User: The target is a Thoeris protein ThsB TIR-like domain-containing protein from an Actinomycetes bacterium, possibly just one domain of it: MAKVRLFISYDYDNDAFLTEALVEQSKKTDSPFEFTDASVKVHLTGDWEEKVRGRIDRADQVAVICGKNTTTATGVTAEIEIAQALGKPYFLLAGYSSGGNKKPKSALASDKMYEWTWPNLKSLISGNR

The starting design is an 89-residue minibinder: MEAHFLVVGAEEDVKRVQDLLEKRAAELGLVHNPSFIPPDPGDEWTLAFKPMAPDGSEFSDEIMEKLRETADFLREKFPGKIRLRLFEQ

In silico complex, binder last:
Amino acid sequence: MAKVRLFISYDYDNDAFLTEALVEQSKKTDSPFEFTDASVKVHLTGDWEEKVRGRIDRADQVAVICGKNTTTATGVTAEIEIAQALGKPYFLLAGYSSGGNKKPKSALASDKMYEWTWPNLKSLISGNR
Amino acid sequence: MEAHFLVVGAEEDVKRVQDLLEKRAAELGLVHNPSFIPPDPGDEWTLAFKPMAPDGSEFSDEIMEKLRETADFLREKFPGKIRLRLFEQ
């Protein structure tokens, strides 16, 4: 069964360490996904948006890690807007078990933020919303 | 320098590690933001744990060495029970 190619959108300044947990989960034998490109290390300048658009376009889905400062994460806001423009499926994960996780500005009111568990992640990757 | 821990193991062991990391962070004057991720029933839990200076500054070499010592201590305390990685950036 082909794995879903996943782009991770996250608040680089605050939440980058959470991507390592997602990388570890991708190595599980029942993992339904793999990464196309895990890093958003360059601030939006010049043609940065064109490069990120290419990465999102090559992905099958976008996973958005929501943290405590995600409302002001301009990279995440832009990446979701790109996914929306391309018709690319995306979903929101609550990054911190303590709560206080914020939706990015560009998320729709109807976008649910899902608890980050392995069962939920597998279900989301399969297309369930 | 920045650092974070990734810990995988049984629920009870990972929760114990989280408690010890929180205590150690407090002893070092650091704050933290854990993510504790449930697995399928009967499988291993994942903890992502990032200690941070309260002012957002990077760690001194002394703090980083103490975090390395903490990683070693935790591995020895939970032999064969956890997989623990310390990431340094």

What does the site look like?

Reply: The target offers a helix bearing Phe17, Ala21 and the acidic Glu20 and Glu24, followed by a loop with Lys28 and Asp30. The site also takes in a loop from Gly95 to Ser97 and a stretch from Trp116 to Lys122. The binder meets this surface with four strands and the loop between its second and third strands. All structures and binding changes here come from computational modelling of the interface rather than from measurement.

User: What happens with D43E and K50V together in the binder?

Reply: This variant is predicted to destabilize the complex greatly. In the starting binder, loop residue Asp43 forms a salt bridge with target Lys28, while Lys50 on the third strand lies against target Phe17. The variant has no reliably modelled position on the target, so its contacts are unknown. Glutamate keeps the charge but extends it, and valine lacks lysine's reach. Either change could be responsible, and the starting sequence remains the working design.

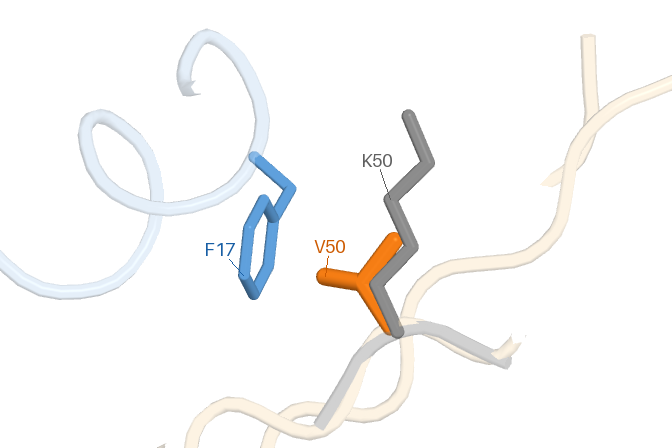
K50V beside target Phe17, with the variant overlaid on the earlier design's pose, the old side chain in gray, the new one in orange and the target in blue. Throughout, dashed lines are the polar contacts of just the one model drawn; the description keeps to bonds found in a majority of the models.

User: What about F87H, on the fourth strand?

Reply: It is predicted to be harmful. Binder Phe87 rests against target Glu20, whereas histidine only grazes it. Glutamate has methylene groups that a ring can cover, and the smaller, more polar histidine probably covers them less well. Phe87 stays.

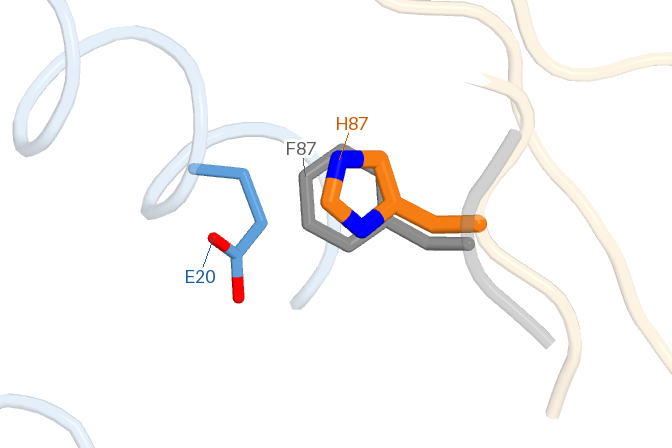
F87H shown with target Glu20.

User: How does S35A fare?

Reply: The prediction is a large destabilization. Ser35, on the binder's second strand, makes a hydrogen bond to the backbone of target Gly95. Alanine lacks the hydroxyl and has only faint contact with target Leu18, Gly95 and Ser97. Since the replacement removes so little else, that hydrogen bond looks important, and serine is retained.

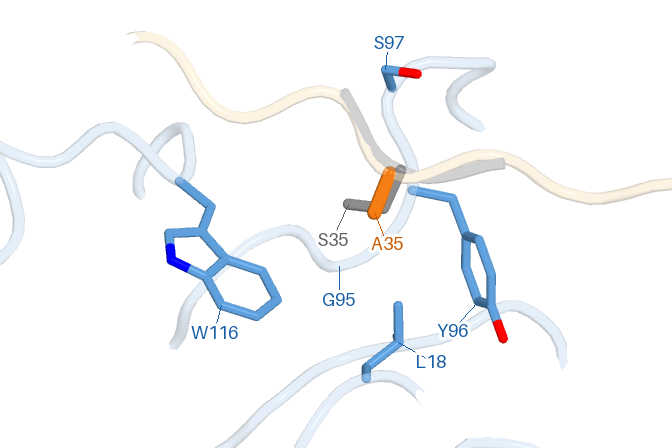
S35A among target Leu18, Gly95, Tyr96, Ser97 and Trp116.

User: And F49W with F87L?

Reply: Together they are predicted to destabilize the complex. Binder position 49, on the third strand, hardly reaches target Phe17 as either phenylalanine or tryptophan. Leu87 sits against target Glu20, as Phe87 does. These contacts don't explain the loss or show which replacement causes it, and neither is kept.

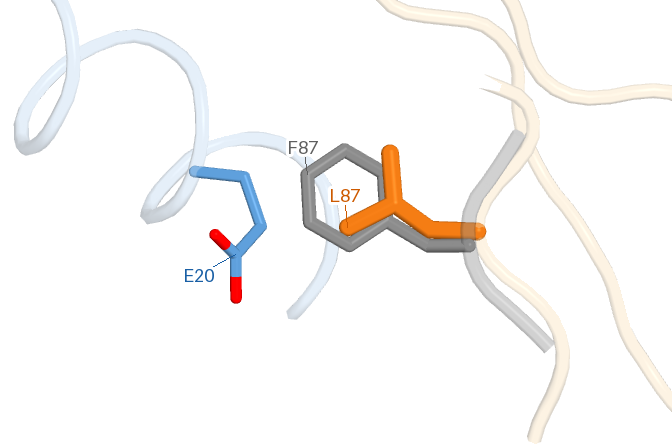
F87L next to target Glu20.

User: What does A48G do?

Reply: It is predicted to be very harmful. The methyl group of Ala48, on the binder's third strand, presses against target Phe17, and with glycine the binder cannot be placed with confidence. Glycine both removes that methyl and tends to weaken strands, so lost packing and a looser backbone are each plausible causes. The working design keeps alanine.

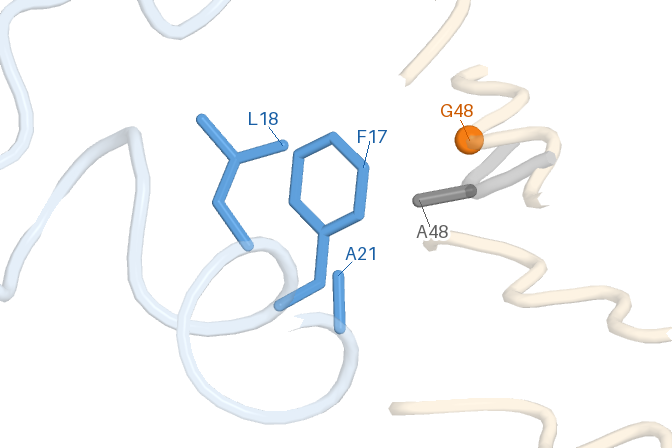
A48G with target Phe17, Leu18 and Ala21.

User: Suppose the third strand takes both T46F and K50M.

Reply: That variant is predicted to destabilize the complex strongly. Binder Thr46 only brushes target Ala21, while Phe46 leans on target Glu24 and Gln25. Met50 preserves the contact that lysine has with target Phe17. Elsewhere, binder Ile37 loses its contact with target Thr117. The bulky ring may shift the fit, or the lysine may supply something methionine cannot, but the effects can't be separated. Both replacements are dropped.

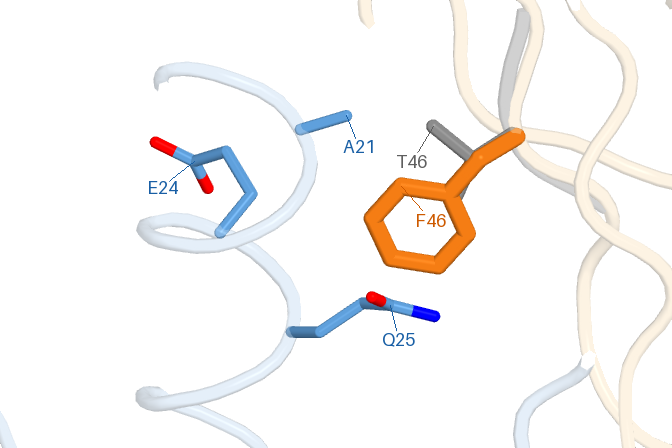
T46F near target Ala21, Glu24 and Gln25.

User: What is the outcome for I37L?

Reply: It is predicted to be severely harmful. Ile37, on the binder's second strand, nestles against target Trp116 and Thr117, and the leucine variant yields no dependable arrangement of the complex. The two side chains are equal in size, but isoleucine branches closer to the backbone and suits strands better. Shape therefore seems to matter here beyond hydrophobicity, and Ile37 remains.

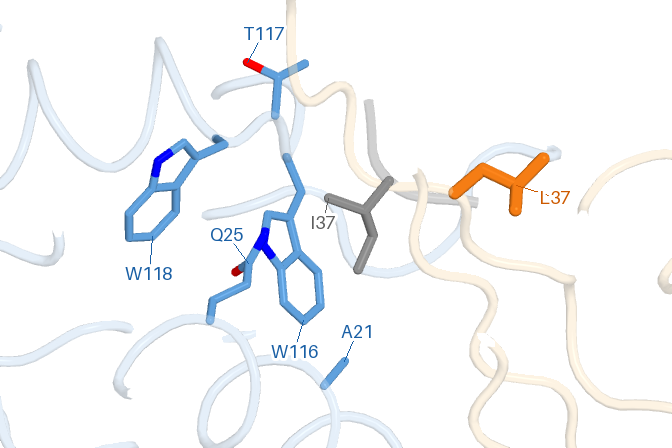
I37L overlaid on the earlier design's pose, with target Ala21, Gln25, Trp116, Thr117 and Trp118.

User: And P39G, in the loop after that strand?

Reply: This replacement is predicted to stabilize the complex. Proline and glycine alike make only glancing contact with target Trp118 and Pro119, so the local contacts don't account for it. Farther away, binder Val8 comes to rest on target Glu24. One possibility is that a more flexible loop lets the strands settle better against the helix. P39G enters the working design.

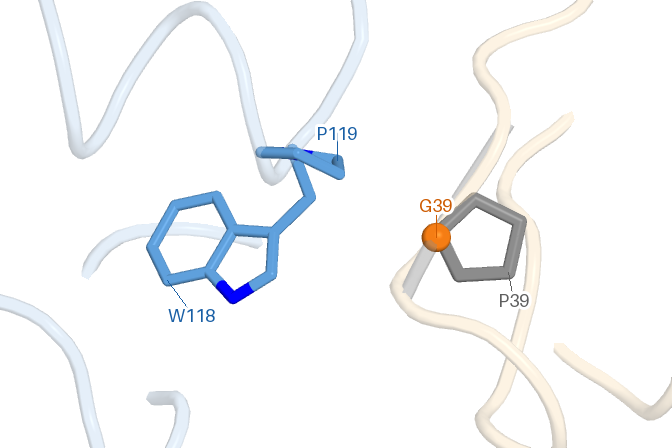
P39G beside target Trp118 and Pro119.

User: What does E44R do on that background?

Reply: It is predicted to be harmful. Glu44, in the same binder loop, is only marginally in contact with target Lys28. Arginine reverses the charge and puts a positive group close to that lysine, making repulsion the likely explanation. Glu44 stays.

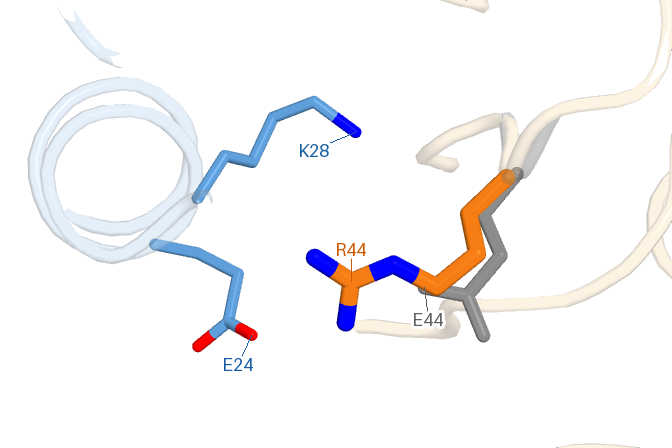
E44R with target Glu24 and Lys28.

User: How about P38F?

Reply: The complex is predicted to be greatly destabilized. Pro38, at the start of the binder loop, sits against target Thr117, and its backbone hydrogen-bonds to the backbone of target Trp118. The phenylalanine variant has no trustworthy placement. A large ring may be hard to fit where the chains come so close, and the loop also loses proline's rigidity. The replacement is not kept.

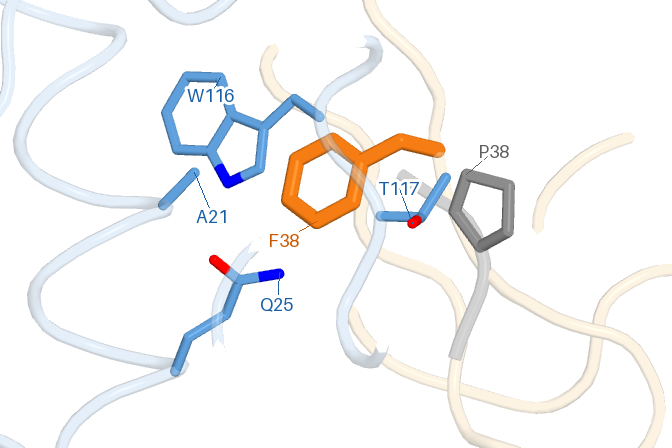
P38F with target Ala21, Gln25, Trp116 and Thr117.

User: What follows from I37E?

Reply: It is predicted to be very harmful. Binder Ile37 provides a nonpolar surface for target Trp116 and Thr117, and with glutamate the way the chains meet becomes uncertain. Burying a carboxylate without a partner is costly, which may add to the loss of isoleucine's shape. The working design is unchanged.

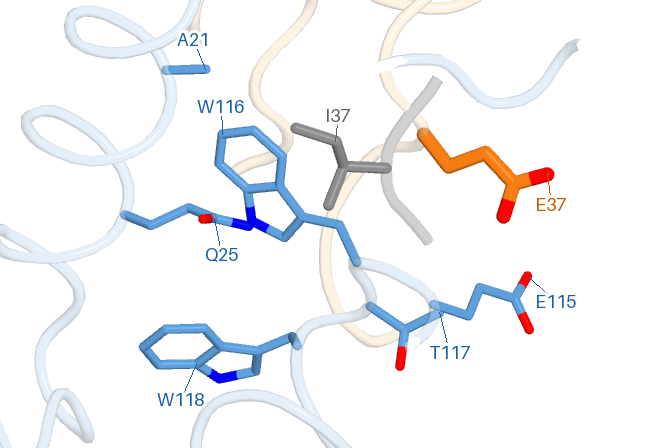
I37E amid target Ala21, Gln25 and Glu115 through Trp118.

User: And F87Y?

Reply: This one is predicted to be harmless, with no clear gain. Binder Tyr87 lies against target Glu20 just as phenylalanine does. Taken with the histidine variant, this suggests that a six-membered aromatic ring suits the position and that an added hydroxyl is tolerated. The leucine variant is consistent with that, although it carries another replacement. The working design retains Phe87.

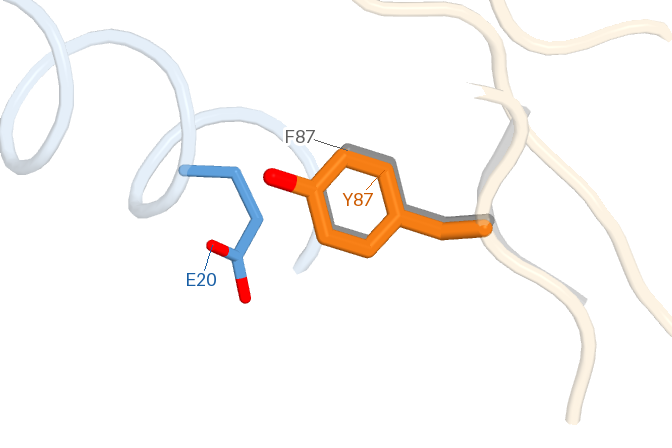
F87Y beside target Glu20.

User: What about P34L, on the second strand?

Reply: It is predicted to be helpful. The backbone of binder Pro34 makes a hydrogen bond to target Ser97, whereas Leu34 merely skims target Tyr96 and Ser97. Next door, however, binder Asn33 gains contact with target Phe17. Proline fits poorly in most strands, so the benefit may come from a relaxed backbone more than from the leucine side chain. P34L joins P39G in the working design.

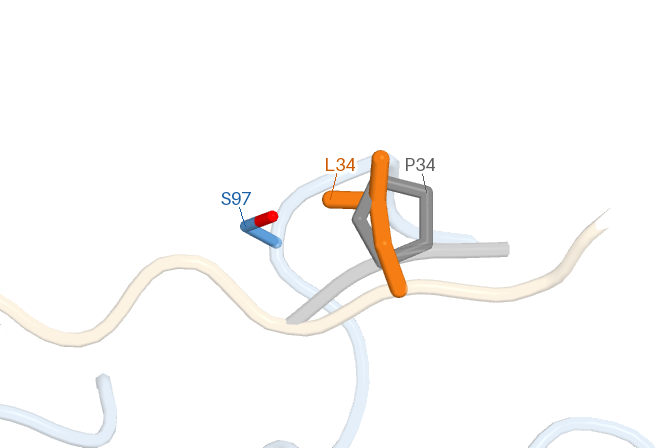
P34L shown with target Ser97.

User: How does P38L compare with that design?

Reply: It is predicted to destabilize the complex. Binder Leu38 maintains both the contact with target Thr117 and the backbone hydrogen bond with target Trp118, but binder Asn33 loses its contact with target Phe17. Since phenylalanine also fares badly here, proline may hold the neighbouring strand in a useful position. Pro38 stays.

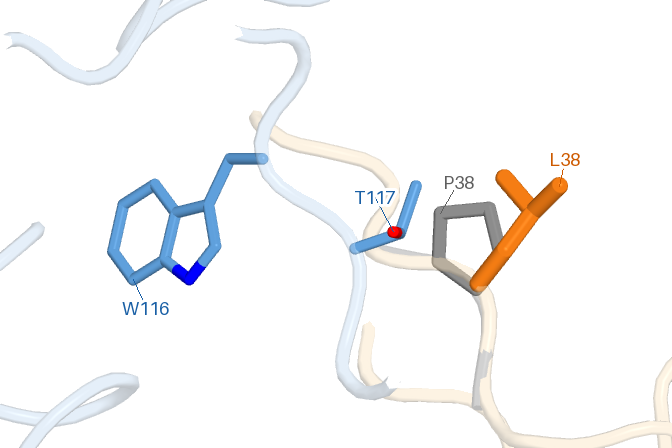
P38L near target Trp116 and Thr117.

User: What if V8Y is combined with K50L?

Reply: The pair is predicted to be harmful. On the binder's first strand, Tyr8 meets target Glu24 as valine does, and Leu50 still touches target Phe17. Binder Ser35 gains a hydrogen bond to the backbone of target Ser97. Against that, target Glu24 loses its packing with binder Leu6 and its salt bridge with binder Arg83. The tyrosine might crowd those partners away, though a contribution from Leu50 can't be excluded. Neither replacement is carried forward.

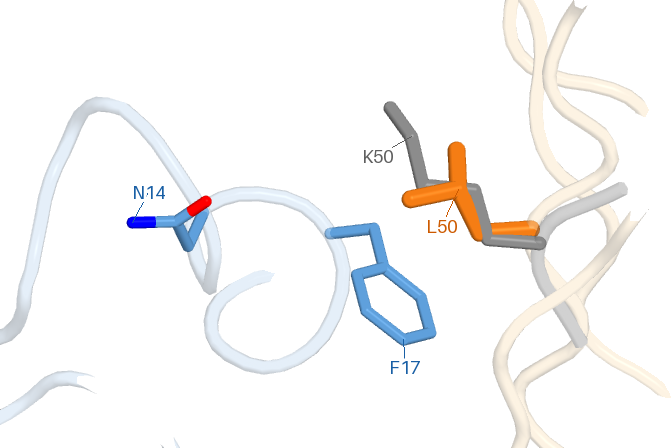
K50L with target Asn14 and Phe17.

User: And W45Y together with T46L?

Reply: This variant is predicted to stabilize the complex. Both positions lie on the binder's third strand, where residue 45 has no persistent target contact before or after. Thr46 scarcely reaches target Ala21, but Leu46 fits against both Ala21 and Glu24. Binder Ile37 loses its contact with target Thr117, so that contact appears dispensable. Better nonpolar coverage of the helix is a reasonable explanation, but no variant separates Leu46 from Tyr45. The working design takes both.

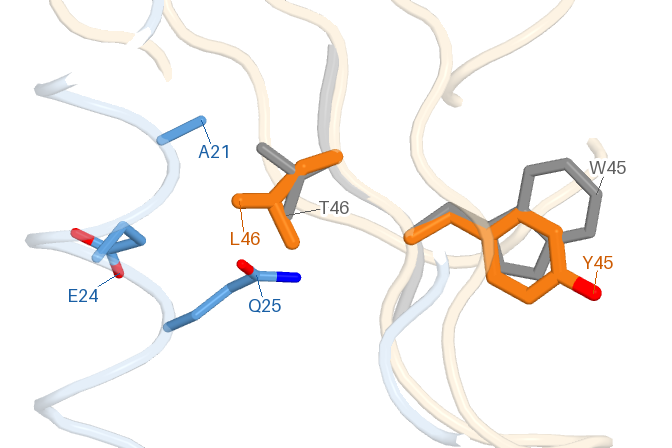
T46L and W45Y with target Ala21, Glu24 and Gln25.

User: What does D40E do in the loop?

Reply: Predicted stability is essentially unchanged. Binder Asp40 forms a salt bridge with target Lys122 while lying near the similarly charged target Asp30. Glu40 keeps the bridge, is no longer close to Asp30 and adds contact with target Pro119. These changes look attractive but bring no clear predicted benefit, so Asp40 remains.

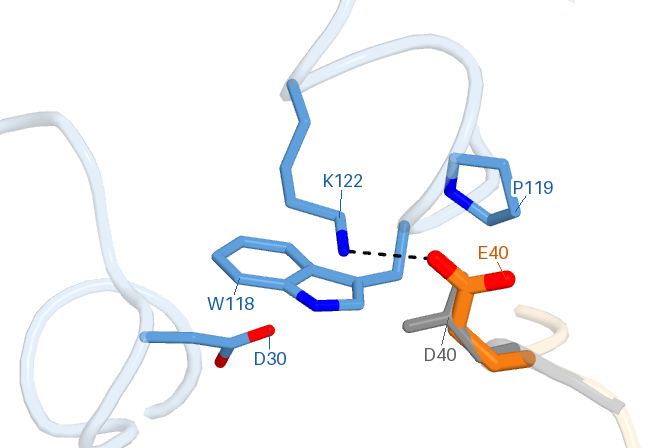
D40E among target Asp30, Trp118, Pro119 and Lys122.

User: How about F36V?

Reply: It is predicted to be harmless, leaving stability about level. This residue on the binder's second strand hydrogen-bonds to target Ser97 through its backbone, which valine does too. Binder Ser35 also picks up a hydrogen bond to the backbone of Ser97. The tolerance probably reflects an interaction that depends little on the side chain. Without a gain, the working design keeps Phe36.

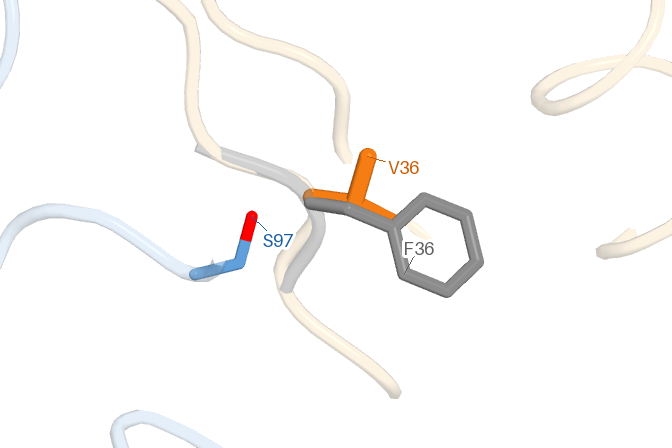
F36V next to target Ser97.

User: And I37A?

Reply: It is predicted to destabilize the complex greatly. Binder Ala37 still contacts target Trp116, as isoleucine does, so the contacts alone don't explain the drop. Alanine presumably fills much less of the space. Along with the leucine and glutamate variants, this points to a need for isoleucine's particular size and branching, and Ile37 stays.

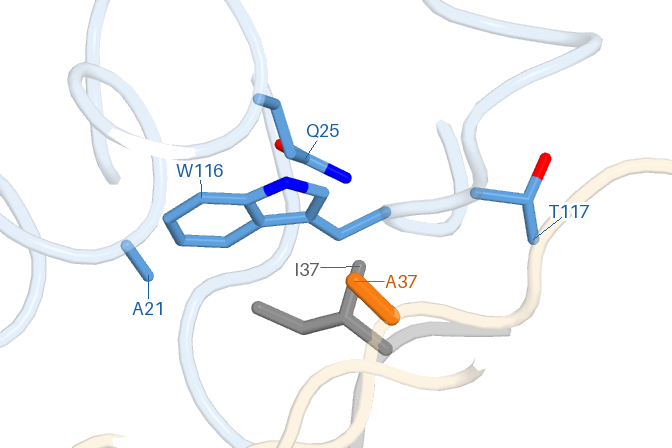
I37A with target Ala21, Gln25, Trp116 and Thr117.

User: Which design comes out best overall?

Reply: The one carrying P34L, P39G, W45Y and T46L, which is predicted to form a far more stable complex than the starting design. Its sequence is: MEAHFLVVGAEEDVKRVQDLLEKRAAELGLVHNLSFIPGDPGDEYLLAFKPMAPDGSEFSDEIMEKLRETADFLREKFPGKIRLRLFEQ

Its interface is modelled with confidence and also includes a hydrogen bond from binder Asn33 to target Lys68. Whether it really binds is unknown.

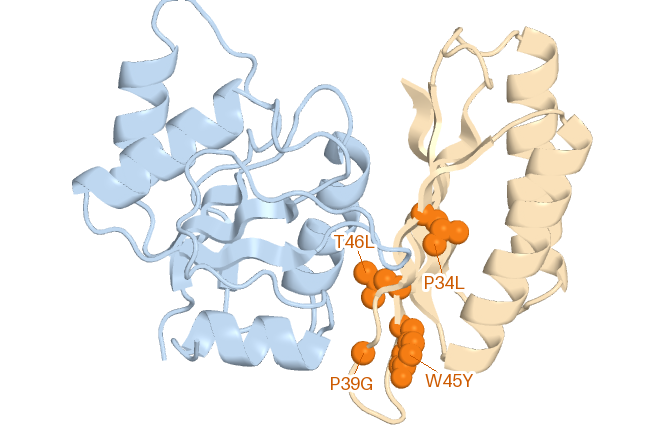
The whole final complex, with the target in pale blue, the binder in pale orange and the side chains that differ from the start as orange spheres.

User: So what does this target want from a binder?

Reply: The predictions favor a close fit along the binder's second strand and the start of its loop: a serine hydroxyl at 35 for the backbone of target Gly95, isoleucine at 37 against target Trp116, and proline at 38 beside target Thr117 and Trp118. They also favor alanine at 48 against target Phe17, which binder His4, Asn33 and Lys50 help to surround. Keeping Lys50 is prudent, although its replacements all come paired with others.

Along the target helix, the predictions favor phenylalanine or tyrosine at binder position 87 over Glu20, and leucine at 46, in company with Tyr45, over Ala21 and Glu24. They prefer leucine to proline at 34 and glycine to proline at 39, while tolerating valine at 36 and either acidic residue at 40, opposite target Lys122.

They argue against a positive charge at binder position 44 near target Lys28, glycine at 48, histidine at 87, and replacing Ser35, Ile37 or Pro38. Large rings at 8 and 46 are also suspect, though that evidence comes only from paired replacements.